Mutations in a minibinder directed at a Bacteroidota GLPGLI family protein

The target was a GLPGLI family protein from Bacteroidota.

Target sequence: MRTIIFIFSLMTIGLMNAQTSIEVRAKDQSDRMKTSLNLTTEQYAQVYEINRGILIKNEDVKNGTFSEELKKEIFYSNQSARNEMLKGVLTPAQFAQFEKDEKPEIKSKSYEKAKDEEIKN

Starting binder sequence: MTKVEEAKLRYDEAVKAAVAAFDEVKAKGGKDPEAERKLSEALSDVFQSIDGLAQALLEDERRRQ

The predicted pose of the binder on its target:
């Protein structure tokens, strides 16, 4: 993977607009994953690019003219693409921990990960 | 084949290609510039396929309305 020639070079101005908001959120997401999964430097760079790209696409859905039903379908597809790409970056143990982190146990949330499968129905 | 079915196939193939490109970069120890270029291309293709699928779904919804 080509490491970041331009991704984080002095984007202070970018931090003040919508693109900056996405990059801040992608960094926040990726930093938490680095800590939880013990990502290597290369894994972190790849995870960041995946997270940033998906966040951009999710913003496009939020800002688009889609019906609520269609938004759910597209968000599900975007999440599915993210998870599949992360399988290519993470070890099996890291990915298992990632899934656990993304879908907290019932004591923390009322939902199980299988609930999201209804969008595919 | 419908437009939605075509877009879904392109989406599925792009994701599969990206996973394979990640695997190739790892197999080469991150030192093969061509593998890295293929990965960059595969990621771009995934994001384009997401746009294509969203558009196809929107057009399908409009026809049913």
């Amino acid at each position: 993977m080509r490491t970041i020639i331009f991704i984080f070079s002095l984007m202070t101005i970018g931090l003040m607009n919508a693109q900056t908001s996405i990059e801040v959120r992608a960094k926040d997401q990726s930093d938490r994953m680095k800590t939880s999964l013990n990502l290597t430097t290369e894994q972190y760079a790849q995870v960041y690019e995946i997270n940033r790209g998906i966040l951009i696409k999710n913003e496009d859905v939020k800002n688009g003219t889609f019906s609520e039903e269609l938004k759910k379908e597209i968000f599900y597809s975007n999440q599915s693409a993210r998870n599949e790409m992360l399988k290519g970056v993470l070890t099996p143990a890291q990915f298992a921990q990632f899934e656990k982190d993304e879908k907290p146990e019932i004591k923390s949330k009322s939902y199980e990960k299988a609930k999201d499968e209804e969008i595919k129905n | 084949m419908t437009k939605v079915e075509e877009a879904k196939l392109r989406y599925d193939e792009a994701v599969k290609a990206a996973v394979a490109a990640f695997d190739e970069v790892k197999a080469k120890g991150g030192k093969d510039p061509e593998a890295e270029r293929k990965l960059s291309e595969a990621l771009s293709d995934v994001f384009q396929s997401i746009d294509g699928l969203a558009q196809a779904l929107l057009e399908d919804e409009r026809r049913r309305q």

All structures and binding outcomes described here came from computation, and none was measured.

The first mutant changed binder phenylalanine 22 to glutamine and was predicted to bind much more weakly than the starting design. The ring, on the binder's first helix, had lain against target Gln46, Ile50, Met85, Gly88 and Val89. Glutamine hydrogen-bonded to the Met85 backbone but lost Gln46 and Ile50, suggesting that a polar bond could not replace broad cover of this largely hydrophobic patch.

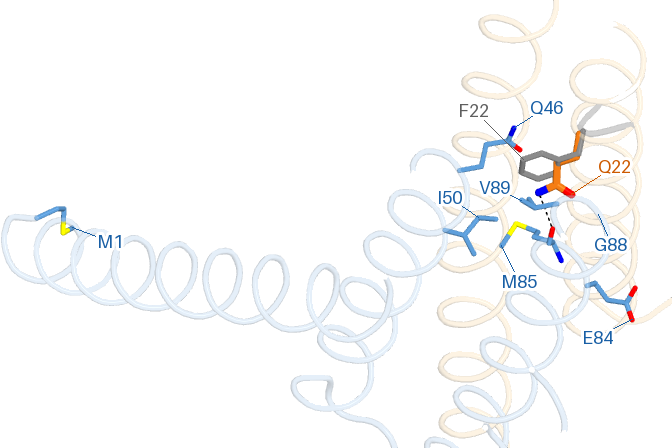
Phenylalanine 22 to glutamine near target Gln46, Ile50, Met85, Gly88 and Val89, with the old side chain gray, the new one orange and target residues blue. The close-ups each come from a single predicted structure, whose polar contacts are dashed; a bond that most other predictions lack is treated as absent in the text.

Changing leucine 43 to methionine, isoleucine 50 to phenylalanine and aspartate 51 to isoleucine, all on the second helix, greatly weakened predicted binding. Binder Leu43 had grazed target Met85, while binder Ile50 and Asp51 had both met target Lys57, the aspartate through a salt bridge. Losing that charge pair may have mattered, but the mutant could not be docked reliably.

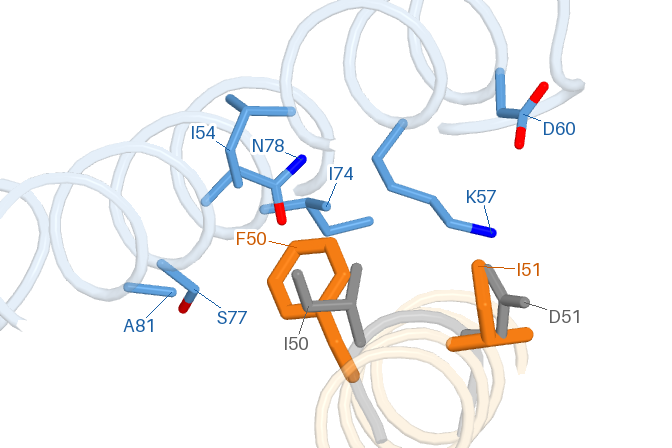
Isoleucine 50 to phenylalanine and aspartate 51 to isoleucine, laid onto the earlier design's pose near target Ile54, Lys57 and Asp60.

With phenylalanine 47 to tryptophan, the modelled interaction got stronger. Both rings rested on target Gly53, Ile54, Lys57 and Met85, and the larger indole probably covered more of the space left by the glycine's lack of a side chain. Elsewhere, binder Tyr11 exchanged a hydrogen bond to the target Ala81 backbone for one to target Ser77, and binder Val15 and Asp51 lost some packing. This mutant became the current lead.

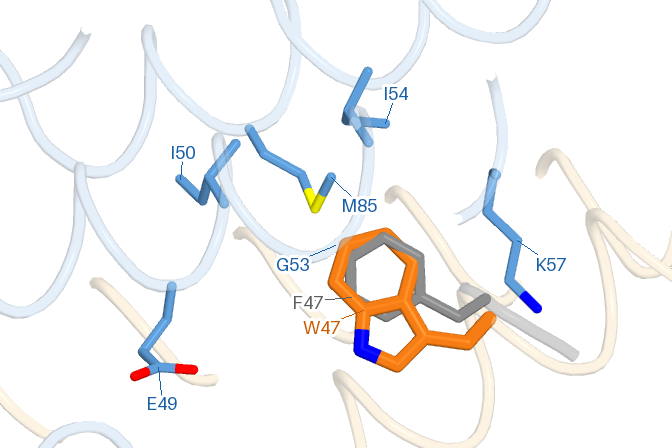
Phenylalanine 47 to tryptophan beside target Gly53, Ile54, Lys57 and Met85.

A mutant combining tyrosine 11 to serine, aspartate 51 to lysine and leucine 58 to tyrosine was far inferior by the score. Serine lost the tyrosine's hold on target Ser77 and Ala81, and lysine, now matching target Lys57 in charge, made no lasting contact. Binder Tyr58 met target Phe66 and Leu70 as leucine had, so the other two mutations were the likelier causes.

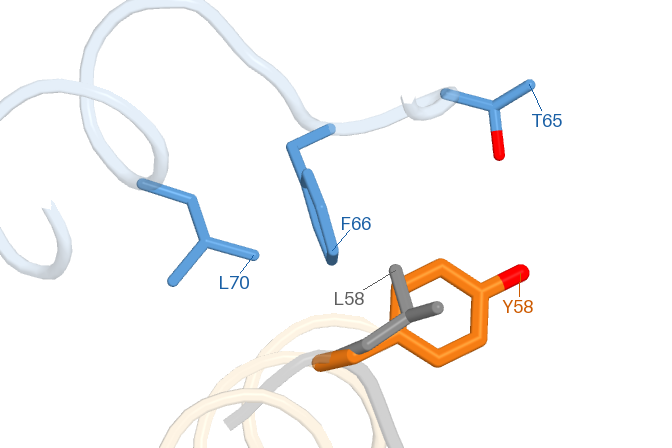
Leucine 58 to tyrosine near target Thr65, Phe66 and Leu70.

Aspartate 23 to threonine, lysine 26 to tyrosine and aspartate 51 to tyrosine together gave much weaker predicted binding. Binder Asp23 had brushed target Gly88, and binder Lys26 had hydrogen-bonded to that glycine's backbone. The charge needed for the salt bridge to target Lys57 was again removed, but without a dependable model of the complex the effects could not be separated.

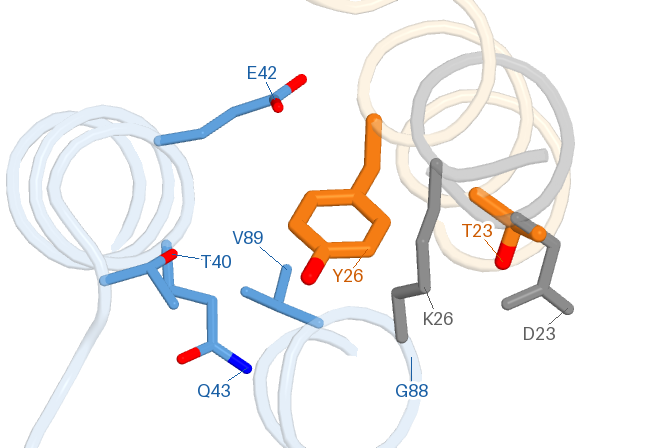
Lysine 26 to tyrosine and aspartate 23 to threonine near target Glu42, Gln43, Gly88 and Val89.

The single mutation of leucine 39 to histidine was predicted to weaken binding sharply. Leucine, on the second helix, had only just reached target Gln46, whereas histidine formed a hydrogen bond with it. The contacts did not explain the decline.

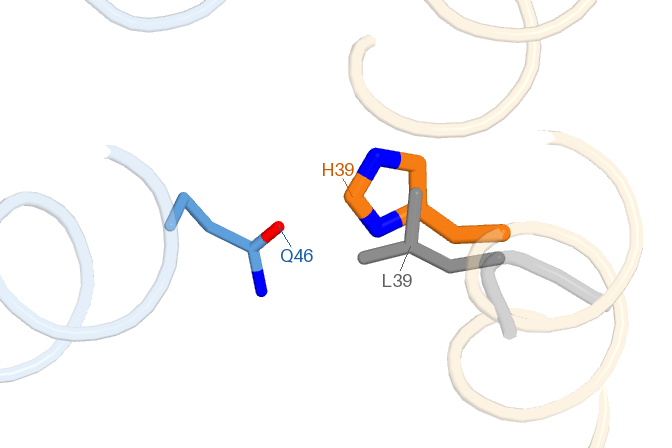
Leucine 39 to histidine beside target Gln46.

When valine 15 to tyrosine was combined with glycine 30 to tyrosine and glutamate 61 to histidine, the modelled interaction got far weaker. Binder Val15 had sat against target Glu84, Gly30 in the binder's loop had skimmed target Glu42, and binder Glu61 had bonded to target Ser67 while touching Leu70. The larger rings may have crowded the interface, although the mutant's placement was too uncertain to tell.

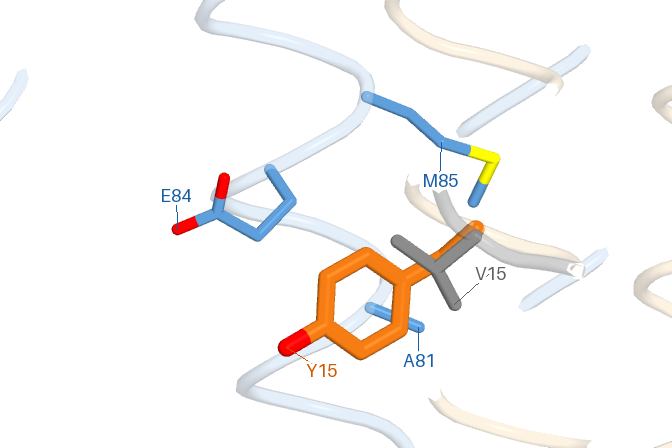
Valine 15 to tyrosine near target Ala81, Glu84 and Met85.

Lysine 31 to threonine left predicted binding essentially unchanged. Neither side chain at this loop position engaged the target consistently, and the current lead was retained.

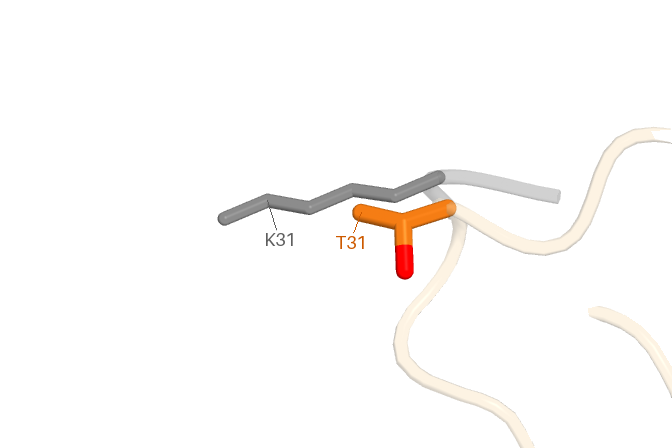
Lysine 31 to threonine, with no target residue close enough to be drawn.

A mutant carrying glycine 30 to methionine, leucine 43 to tyrosine and isoleucine 50 to tryptophan was predicted to bind far more weakly. Binder Met30 reached target Glu42, and binder Tyr43 bonded to target Gln46 while touching Ile50 and Met85. Binder Trp50 extended from target Lys57 to Asp60, Val61, Ile74 and Asn78, hydrogen-bonding to the last. However, binder Tyr11 lost its bonds to target Ser77, and binder Val46 left target Met85. The added bulk may have displaced contacts worth more than those it created.

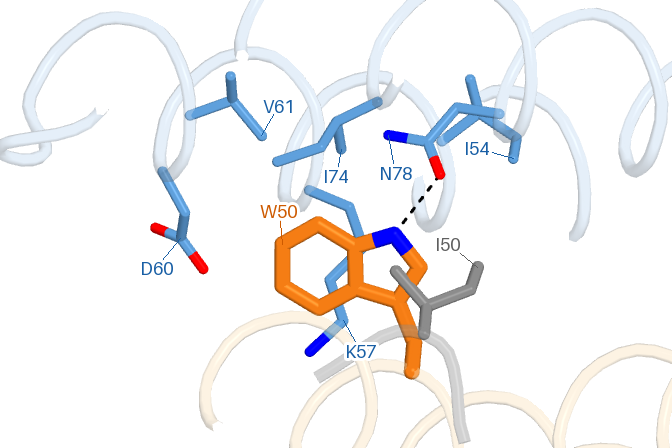
Isoleucine 50 to tryptophan among target Ile54, Lys57, Asp60, Val61, Ile74 and Asn78.

Tyrosine 11 to leucine, valine 46 to isoleucine and leucine 57 to glutamine produced a mutant that was inferior by the score. Binder Leu11 could offer no side-chain hydrogen bond and scarcely reached target Ser77, while binder Gln57 kept target Leu70 but lost Glu73. Binder Ile46 still met target Met85, and binder Val19 gained target Gly88. The losses at positions 11 and 57 were plausible causes, though neither was tested alone.

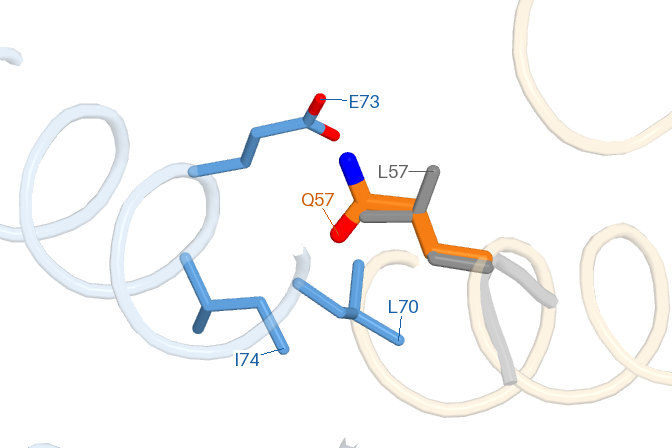
Leucine 57 to glutamine near target Leu70, Glu73 and Ile74.

Changing isoleucine 50 to methionine made no appreciable difference to predicted binding. The flexible chain kept target Lys57 and added Ile54 and Asn78. Binder Tyr11 shifted some bonding from target Ser77 to Asn78, binder Val15 replaced it against target Ala81, and binder Leu57 lost target Glu73. Gains and losses apparently balanced, and the mutation was not carried forward.

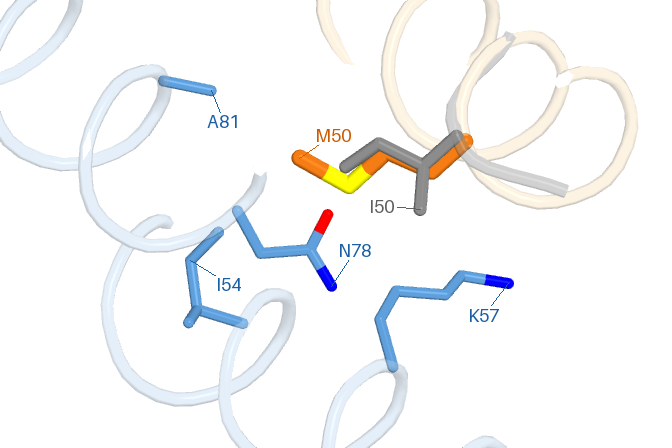
Isoleucine 50 to methionine near target Ile54, Lys57, Asn78 and Ala81.

For tryptophan 47 to tyrosine, the modelled interaction was much weaker. Tyrosine stayed against target Gly53 and Lys57 but lost Ile54 and Met85, with smaller rearrangements around binder Tyr11 and Val15. Because the similarly sized phenylalanine had reached both hydrophobic residues, the hydroxyl may have been what kept the ring from seating well.

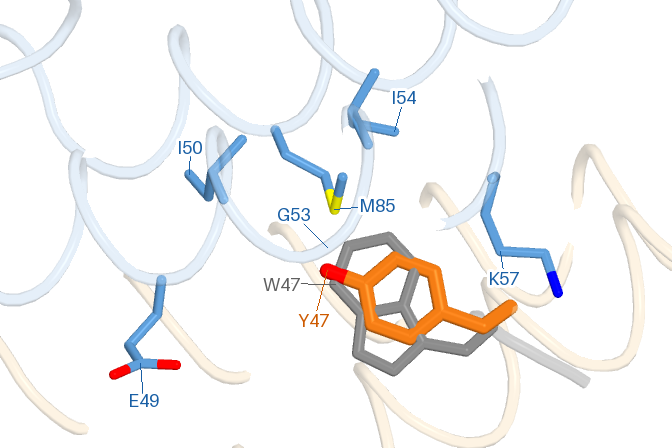
Tryptophan 47 to tyrosine beside target Gly53, Ile54, Lys57 and Met85.

Valine 19 to leucine, tryptophan 47 to aspartate and aspartate 51 to glutamine were jointly predicted to weaken binding severely. Binder Val19 had lightly touched target Glu84, Met85 and Gly88. No trustworthy binding arrangement emerged, but putting a small charged group in place of the indole and neutralizing the partner of target Lys57 were both likely to be costly.

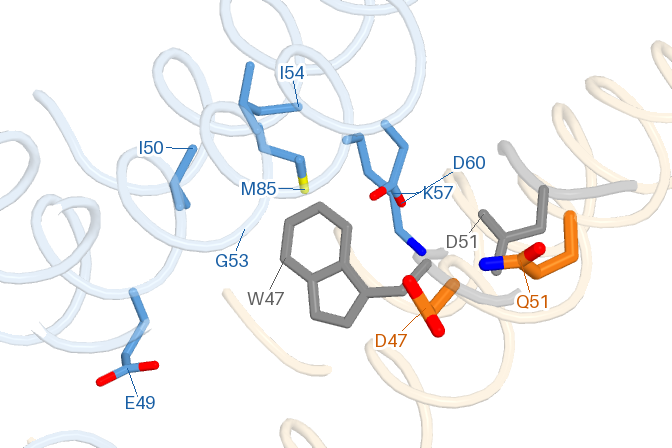
Tryptophan 47 to aspartate and aspartate 51 to glutamine, laid onto the earlier design's pose near target Gly53, Ile54, Lys57 and Met85.

The combination of valine 19 to alanine, glycine 30 to asparagine and valine 46 to proline was markedly inferior by the score. The new residues met target Glu84, Glu42 and Met85, respectively. Binder Tyr11 traded a bond to target Ser77 for one to Ala81, binder Val15 regained target Ala81, and binder Asp23 formed a backbone hydrogen bond with target Gly88. These contacts did not account for the result, though proline, which lacks a backbone amide hydrogen, may have strained the second helix.

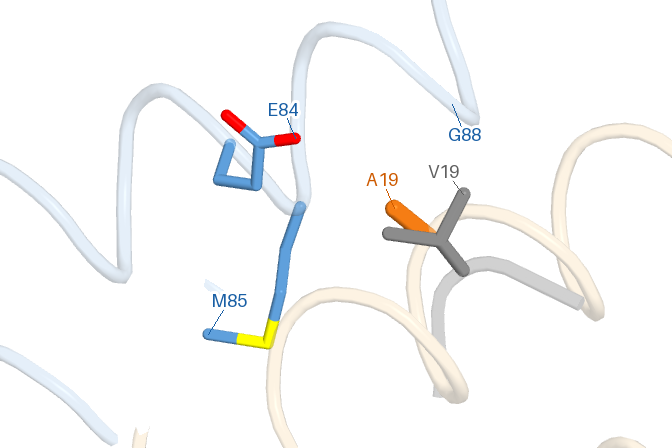
Valine 19 to alanine near target Glu84, Met85 and Gly88.

Mutating phenylalanine 22 to proline gave a binder predicted to bind much more weakly. Proline retained target Gly88 and Val89 but could not reach Gln46, Ile50 or Met85. Binder Leu39 moved closer against target Gln46, and binder Tyr11 lost a bond to target Ser77. As with glutamine, the missing ring was the probable cause, perhaps compounded by helix distortion.

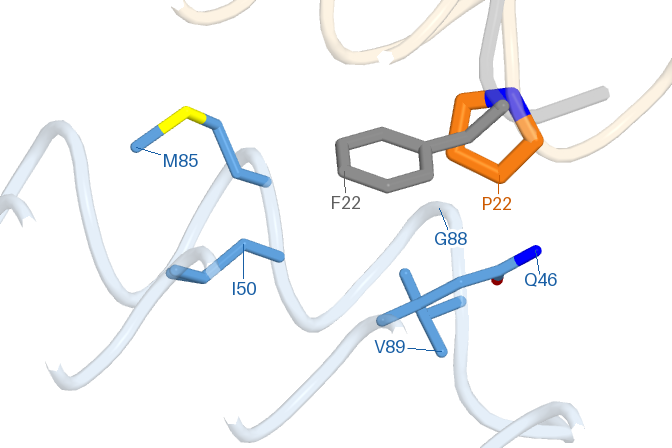
Phenylalanine 22 to proline near target Gln46, Ile50, Met85, Gly88 and Val89.

A mutant with lysine 26 to isoleucine, serine 40 to asparagine and leucine 57 to phenylalanine was predicted to bind more tightly. Binder Ile26 gave up the lysine's bond to target Gly88 and nestled against Glu42, Gln43 and Val89, while binder Phe57 added target Ile74 to Leu70 and Glu73. Binder Asp23 and Tyr11 gained bonds to the backbones of target Gly88 and Ala81, respectively. Position 40 stayed clear of the target, so better nonpolar packing at the two ends of the interface was the likely benefit, although no mutation was isolated. All three were carried forward.

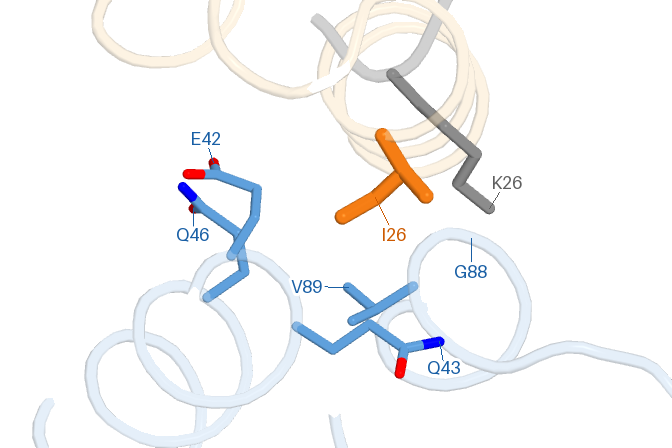
Lysine 26 to isoleucine near target Glu42, Gln43, Gln46, Gly88 and Val89.

That mutant was the best design overall, differing from the start at Ile26, Asn40, Trp47 and Phe57. It was far superior to the starting design by the score, and its interface was modelled with confidence.

Final binder sequence: MTKVEEAKLRYDEAVKAAVAAFDEVIAKGGKDPEAERKLNEALSDVWQSIDGLAQAFLEDERRRQ

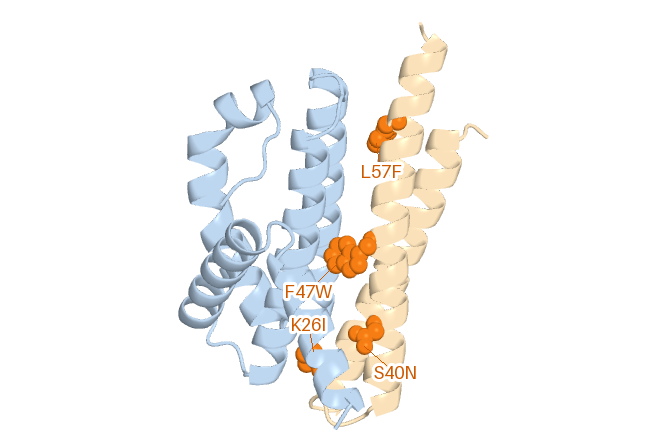
The whole final complex, with the target pale blue, the binder pale orange and the side chains that differ from the start shown as orange spheres.

The predictions favored a binder that covered the target's helical face with well-fitted hydrophobic side chains. The clearest preferences were for phenylalanine at binder position 22, over target Ile50, Met85 and Val89, and tryptophan at position 47, across target Gly53, Ile54, Lys57 and Met85. Combined mutants gave less direct support for isoleucine at 26 beside target Val89, phenylalanine at 57 against target Leu70 and Ile74, a hydrogen-bonding tyrosine at 11 near target Ser77, and aspartate at 51 opposite target Lys57. Binder position 50 tolerated methionine as well as isoleucine. The predictions disfavored glutamine or proline at 22, tyrosine at 47 and histidine at 39, as well as the combinations that put an aromatic ring at 50 or proline at 46. An extra hydrogen bond or a wider spread of contacts was not in itself enough to strengthen predicted binding.